# Mutating a nanobody against a DUF433 protein

A phenylalanine on one of the target's helices offers its aromatic ring to a binder, close to a loop isoleucine. The target is a DUF433 domain-containing protein from Alphaproteobacteria, and the binder is a nanobody.

Target sequence: MTIKVAVRSDVVCDPTVMSGDPVVRGTRVPAETILAYLRAGYSAQEIFTDYPSLPIDGIDAVIRWAEATHGADWRSPETAAADR

Starting nanobody: QVQLQESGGGLVQAGGSLRLSCTTSGFDSDYDFLSWFRQAPGEEREFVGAIDVSSGNTDYADSVEGRFTISRDNAKNTFYLQMNSLKTEDTAVYYCARLKAEIIRGSLIITADVWGQGTQVTVSS

Predicted complex (target, then binder):
């Protein structure tokens, strides 16, 4: 049964956290690192295991950020690298 | 085979506290979170909060943040929802569930594969 978790997390730039690099709010987890995992095809379970500080909706926050930053084709490294 | 059972529901006055328990039975490690949901009459089932089984990290819906706390006792296969500062709006049937998170075609999909039977919480004014 698919459920909807209320989305509370986002990706933020705070100059006091990782020199302002985009991170998942409330953590020191870089959004670009999670994006690299997503592009490499890691499972959600693998990501949560490697980054245990992520909130339940943290991967979803990165996906929304990636869409906003790299467009609908964010899954493809070629699209992201082209930045066109 | 795998079963979840809630307990601890009841009638409580607004401003009061109540602790719910969810006990798991059967052997199964194929899940990512243990969670609480609630459903008021005529409404959709609403996420309350969850605990990540690997890290112990907890997350809460905005409506309960700061008032509700989830904790886990792995030795007893039990996790809890401590509800403080209860409001009449918290009246609902409370369910525990276990959650799996999967990434399917670039989307995070969260599935509740086992549910408890529910315990009624009624908050009177």

All structures and binding changes here come from a computer model's assessment of each variant, not from measurement. Residues are numbered sequentially along each chain, without an antibody numbering scheme.

At the start, binder F33 in CDR1 rests against that pair, target F48 and I56. CDR3 touches the target's helices and pairs with the backbone of its N-terminal segment, which framework aromatics also contact. This design is the first running best.

## Step 1: I110R

In CDR3, I110 shares a backbone hydrogen bond with target I3 and lies against V5 and I56. What does arginine do here?

Prediction: The mutation is tolerated, and the running best stays. R110 keeps the bond to target I3 and the V5 contact, bonds to the I56 backbone and forms a salt bridge with D60. Binder N57 gains a bond to the target S53 backbone, while binder D59 loses its bond to target I56, so gains and losses may cancel.

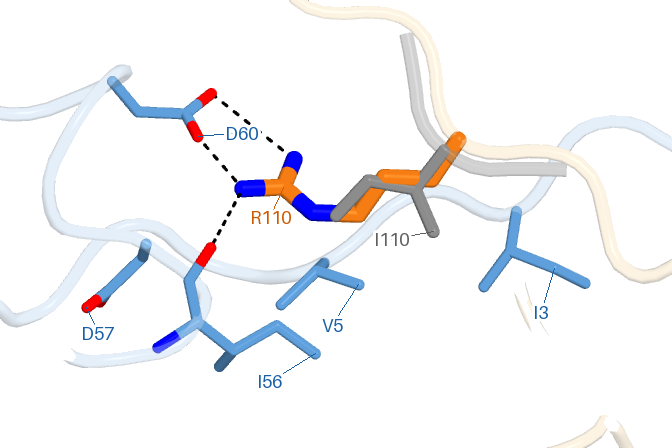
I110R near target I3, V5, I56 and D60, with the old side chain gray, the new one orange and target residues blue. The close-ups each come from a single predicted structure, whose polar contacts are dashed; the text goes by what most predictions agree on, which may be fewer bonds.

## Step 2: A101N

A101 in CDR3 only grazes target A44, Q45 and F48. How does a larger, polar asparagine fare?

Prediction: Predicted binding is reduced, so alanine stays. The variant cannot be placed reliably, leaving no contacts to interpret. The space beside target A44 and F48 may suit only a very small side chain.

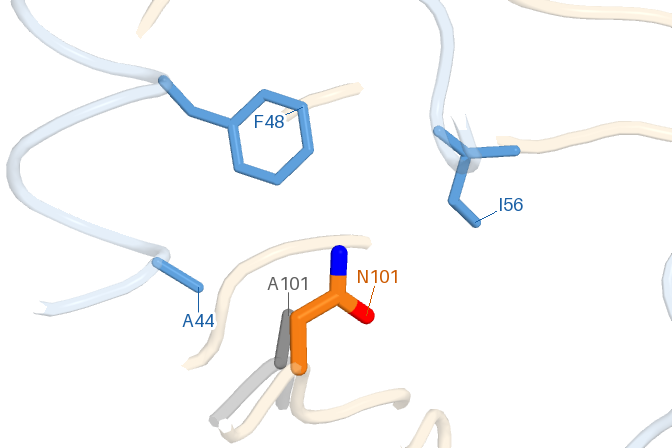
A101N beside target A44, F48 and I56.

## Step 3: L108K

L108 in CDR3 leans on target I59 and D60. What follows from a change to lysine?

Prediction: The calculation strongly disfavors it, and leucine remains. No dependable bound structure emerges. Plausibly, burying a charge in this largely nonpolar patch costs more than target D60 could repay.

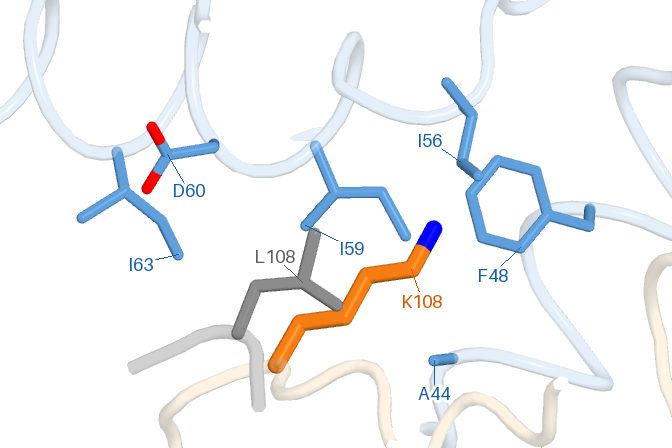
L108K, overlaid on the earlier design's pose, with target F48, I56, I59 and D60.

## Step 4: I103L

I103 in CDR3 nestles against target L38, A44 and I59. Does its isomer leucine behave differently?

Prediction: Predicted binding is essentially unchanged, and isoleucine stays. L103 keeps target L38 and A44, but both it and binder L108 lose target I59, while the binder G106 backbone bonds to target R75. The patch seems to accept either aliphatic shape.

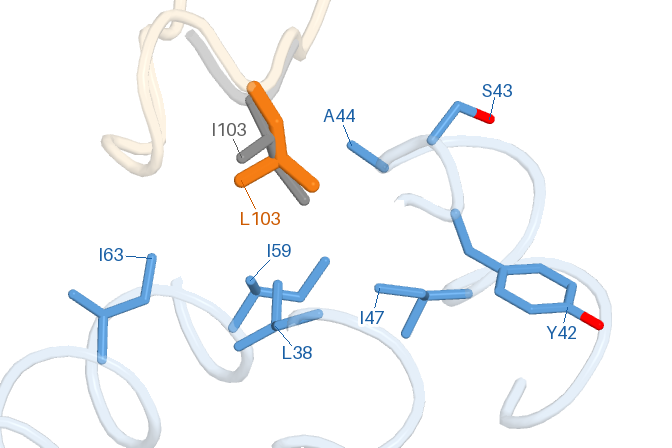
I103L among target L38, A44 and I59.

## Step 5: E102D

E102 in CDR3 has only slight contact with target A44. What if this acid is shortened to aspartate?

Prediction: The change is predicted to be tolerated, but is not carried forward. D102 is just as marginal to target A44, which probably explains why length matters little.

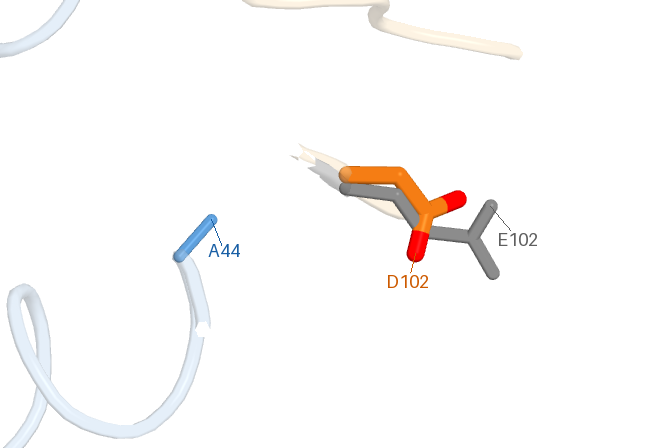
E102D next to target A44.

## Step 6: D52Q

D52 in CDR2 brushes target F48 and P52. What is the effect of a longer, neutral glutamine?

Prediction: Predicted affinity is higher, and this becomes the running best. Q52 hydrogen-bonds to the target F48 backbone, although binder S55 loses its bond to target P52. Unlike aspartate, glutamine can donate a hydrogen bond to a backbone carbonyl, a likely source of the gain.

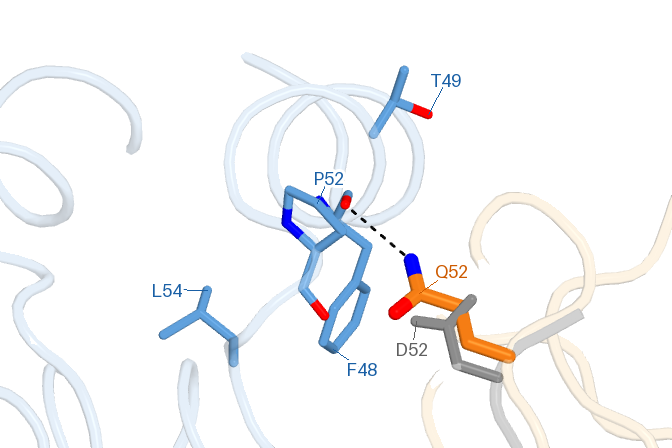
D52Q with target F48, T49, P52 and L54.

## Step 7: N57R

In the new running best, N57 of CDR2 hydrogen-bonds to the backbone of target P52. How does arginine compare?

Prediction: The calculation favors it, and the running best becomes D52Q/N57R. R57 bonds to the target S53 backbone and lies along L54 and P55. Binder Q52 shifts its bond from target F48 to the L54 backbone, and binder D62 loses a salt bridge with target R8. Arginine's length probably lets it both bond to and cover this loop.

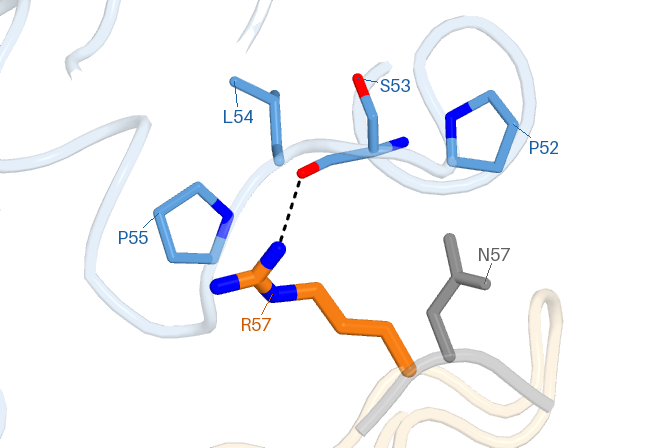
N57R along target P52, S53, L54 and P55.

## Step 8: A101V

A101 in CDR3 still skims target A44 and F48. What happens with a nonpolar valine?

Prediction: Valine is predicted to be severely damaging and is dropped. It presses on target A44 and F48, and some contacts form elsewhere, but binder F47 loses target I56 and binder Q52 loses its bond to target L54. Together with the asparagine result, this suggests that extra bulk here shifts the binder out of position.

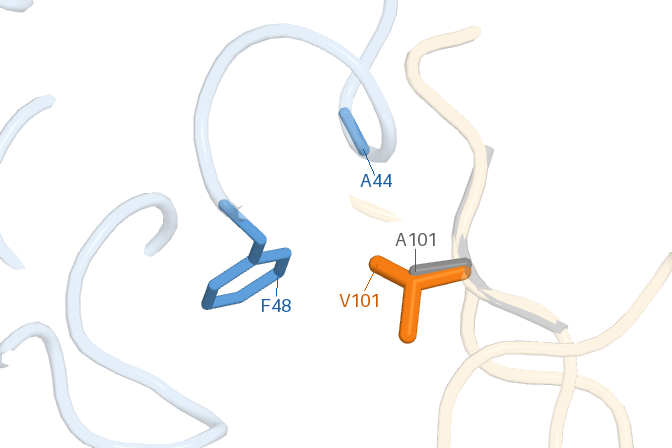
A101V beside target A44 and F48.

## Step 9: Y31L

Y31 in CDR1 hydrogen-bonds through its backbone to target Q45. What does a leucine side chain change?

Prediction: Predicted affinity is much lower, so tyrosine stays. L31 loses the bond and only grazes target Q45 and T49. As with A101V, binder F47 and Q52 lose their links to target I56 and L54, despite gains elsewhere. The ring may support the shape of CDR1, though the contacts do not establish this.

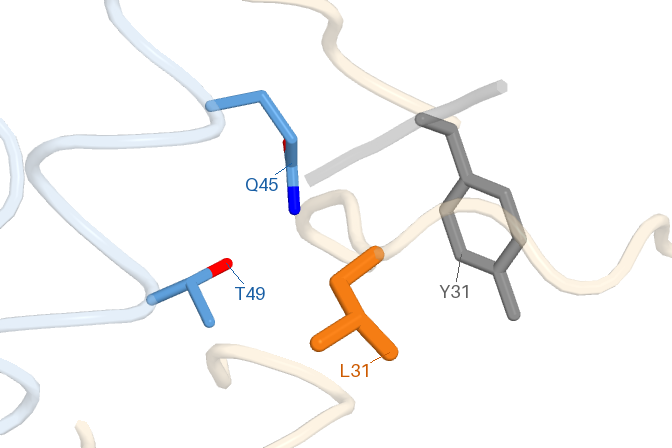
Y31L near target Q45 and T49, with the old binder overlaid on the new pose.

## Step 10: L108Y

L108 in CDR3 sits against target I59 and D60. How does tyrosine fare in its place?

Prediction: Tyrosine is predicted to be advantageous, making D52Q/N57R/L108Y the running best. Y108 keeps those contacts, reaches target F48 and hydrogen-bonds to the I56 backbone. Binder I103 and I110 also gain contact with target I59 and V5, respectively. The ring appears to fill nonpolar space while its uncharged hydroxyl finds a partner.

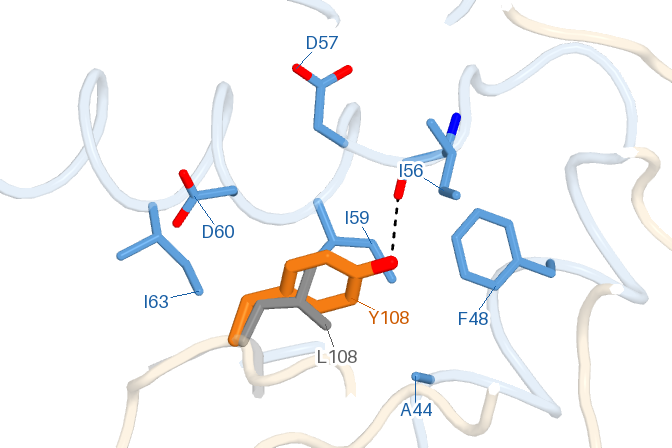
L108Y among target F48, I56, I59 and D60.

## Step 11: R105G

R105 in CDR3 now makes only glancing contact with target R75. What if glycine removes its side chain?

Prediction: Predicted binding is about the same, and arginine stays. G105 likewise grazes target R75, suggesting that the side chain contributes little.

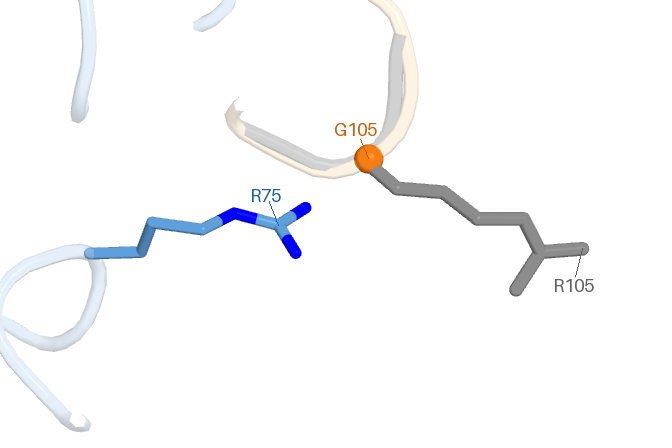
R105G near target R75.

## Step 12: Y108P

Y108 in CDR3 touches target F48, I59 and D60 and bonds to the I56 backbone. What does proline do here?

Prediction: Predicted binding is sharply reduced, and tyrosine is kept. P108 touches target I59, D60 and I63 but loses F48 and the hydrogen bond. Despite new contacts elsewhere, binder I103 and I110 lose target L38 and V5. Proline probably underfills the site and may distort the loop.

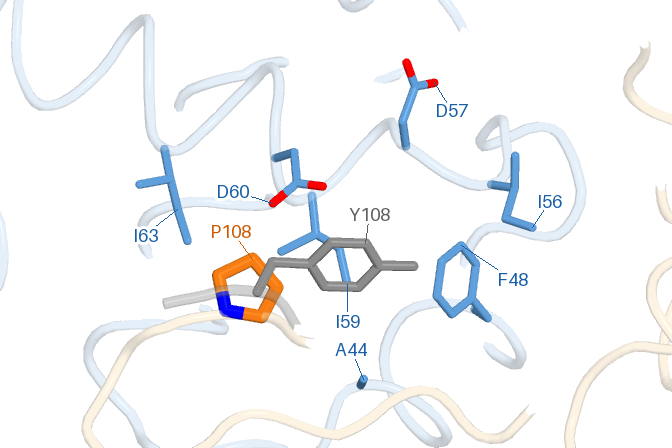
Y108P among target F48, I56, I59, D60 and I63.

## Step 13: I110F

I110 in CDR3 pairs with the backbone of target I3 and fits against I3, V5 and I56. How does phenylalanine compare?

Prediction: The calculation disfavors it, so isoleucine stays. F110 keeps the backbone bond and target V5 and I56, but both it and binder L99 lose their packing with target I3, which binder W115 picks up. Since flexible arginine is tolerated in step 1, the ring's rigid shape may matter more than its size.

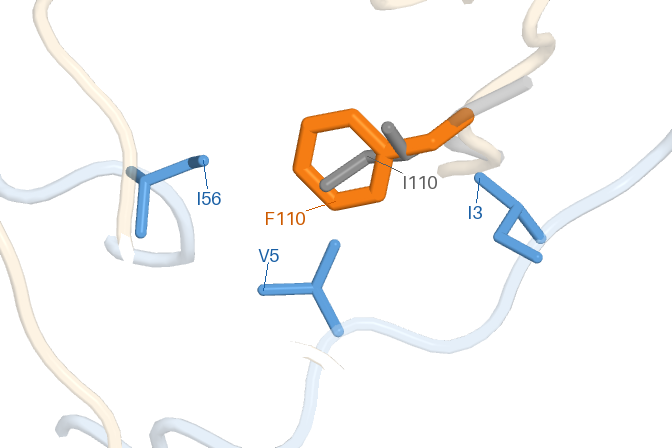
I110F with target I3, V5 and I56.

## Step 14: R105D

R105 in CDR3 lies at the fringe of target R75. Does reversing its charge matter?

Prediction: Aspartate is predicted to be tolerated, leaving the running best as it is. D105 forms no salt bridge with target R75, and binder F47 loses contact with target V7. As with glycine, the position seems too peripheral to matter.

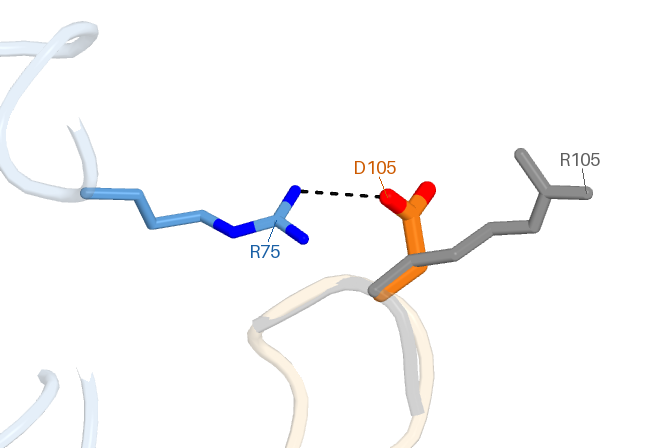
R105D near target R75.

## Step 15: G106W

G106 in CDR3 lightly touches target I63, W74 and R75. What comes of introducing tryptophan?

Prediction: Predicted affinity is lower, and glycine remains. W106 lies against target R39, W74 and R75, so the contacts do not explain the decline. The loop may depend on glycine's backbone freedom.

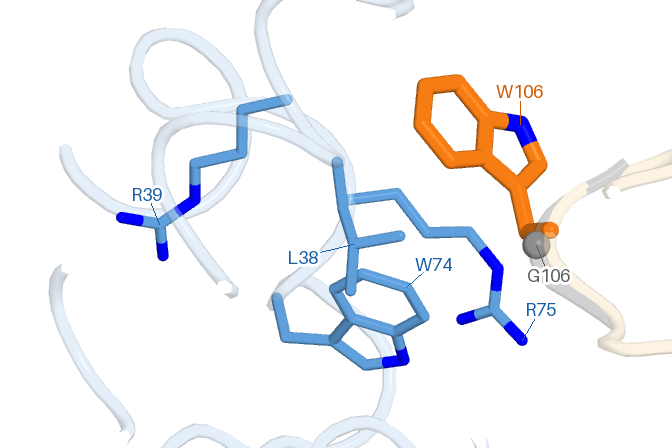
G106W beside target L38, R39, W74 and R75.

## Step 16: S54I

S54 in CDR2 just reaches target F48. What does a nonpolar isoleucine change?

Prediction: The calculation shows no clear preference, so serine stays. I54 settles against target T49, a contact that apparently adds little.

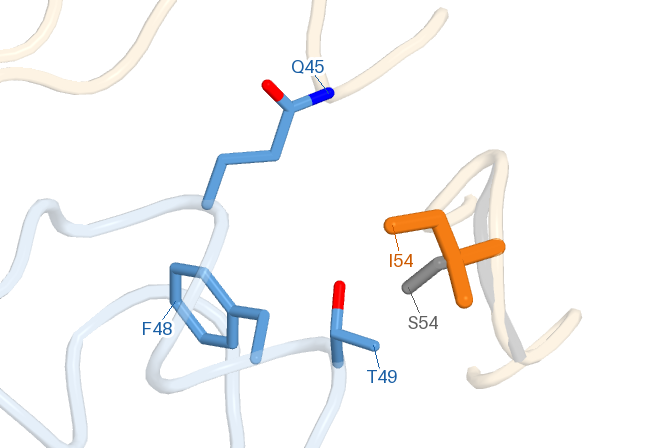
S54I near target Q45, F48 and T49.

## Step 17: T111M

T111 in CDR3 rests on target M1. How does a longer methionine fare?

Prediction: Predicted binding is effectively unchanged, and threonine is retained. M111 also rests on target M1, perhaps because a chain end adapts readily to its neighbor.

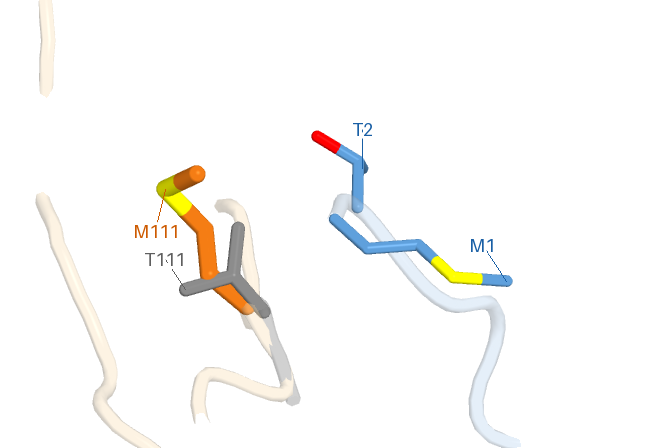
T111M beside target M1 and T2.

## Step 18: S107D

S107 in CDR3 has only marginal contact with target I63. What does a negative charge do here?

Prediction: Aspartate is predicted to be tolerated, but is not adopted. D107 remains marginal to target I63, while binder I110 loses target V5. The charge probably stays in solvent.

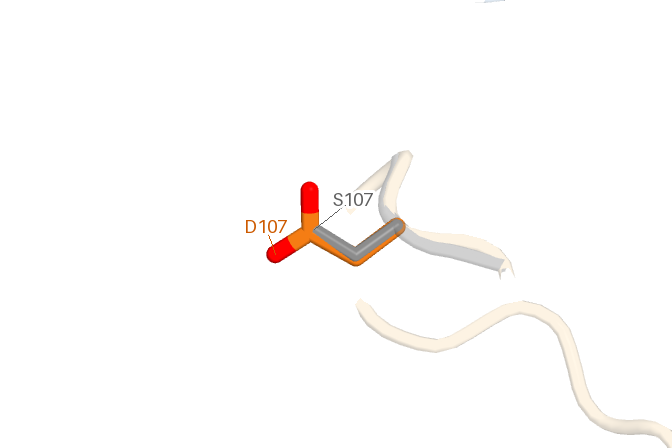
S107D, with no target residue close enough to be drawn.

## Step 19: T111L

With T111 of CDR3 lying against target M1, what is the effect of leucine?

Prediction: Predicted affinity is about level, and the running best stays. L111 contacts target T2 instead of M1, again suggesting a permissive position.

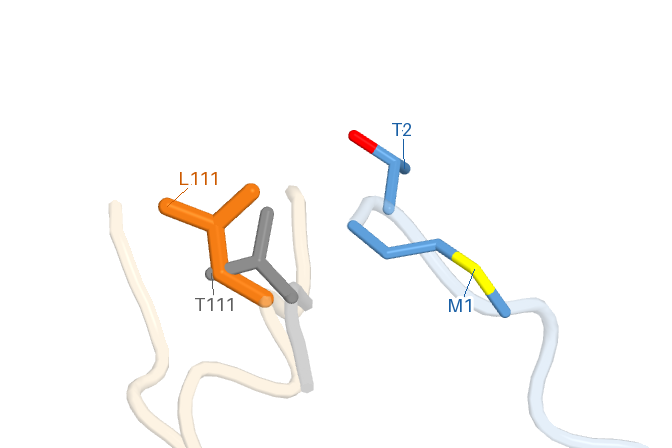
T111L beside target M1 and T2.

## The design with D52Q/N57R/L108Y

The best design overall carries D52Q/N57R/L108Y. Its interface is modelled with confidence, and its predicted binding is greatly improved over the start.

Final sequence: QVQLQESGGGLVQAGGSLRLSCTTSGFDSDYDFLSWFRQAPGEEREFVGAIQVSSGRTDYADSVEGRFTISRDNAKNTFYLQMNSLKTEDTAVYYCARLKAEIIRGSYIITADVWGQGTQVTVSS

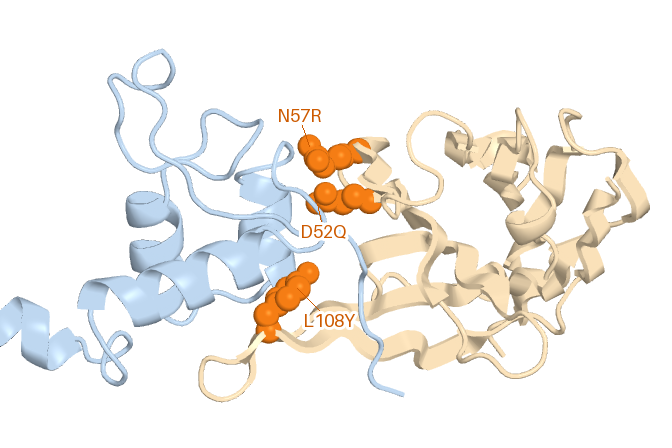
The final complex, with the target pale blue, the binder pale orange and the side chains of D52Q/N57R/L108Y as orange spheres.

## What this target wants from a binder

The predictions favor side chains that cover nonpolar surface while hydrogen-bonding to the target's backbone between S53 and I56. On the binder, that means a neutral glutamine at 52, a long arginine at 57 and a tyrosine at 108 that reaches target F48 and I59.

Around these, the predictions favor an aliphatic residue at binder 103 for the target's helices. They also support isoleucine at binder 110, with arginine tolerated, where CDR3 pairs with the target's N-terminal backbone. Binder F33, F37, F47, D59 and W115 contribute modelled contacts too, though no step tests them.

The calculation prefers keeping binder A101 small, G106 as glycine and Y31 as tyrosine, and it disfavors lysine or proline at 108 and phenylalanine at 110. Binder positions 54, 102, 105, 107 and 111 accept the mutations tried without predicted gain. Added contact alone is a poor guide, since A101V and G106W both touch the target more closely yet lower predicted affinity.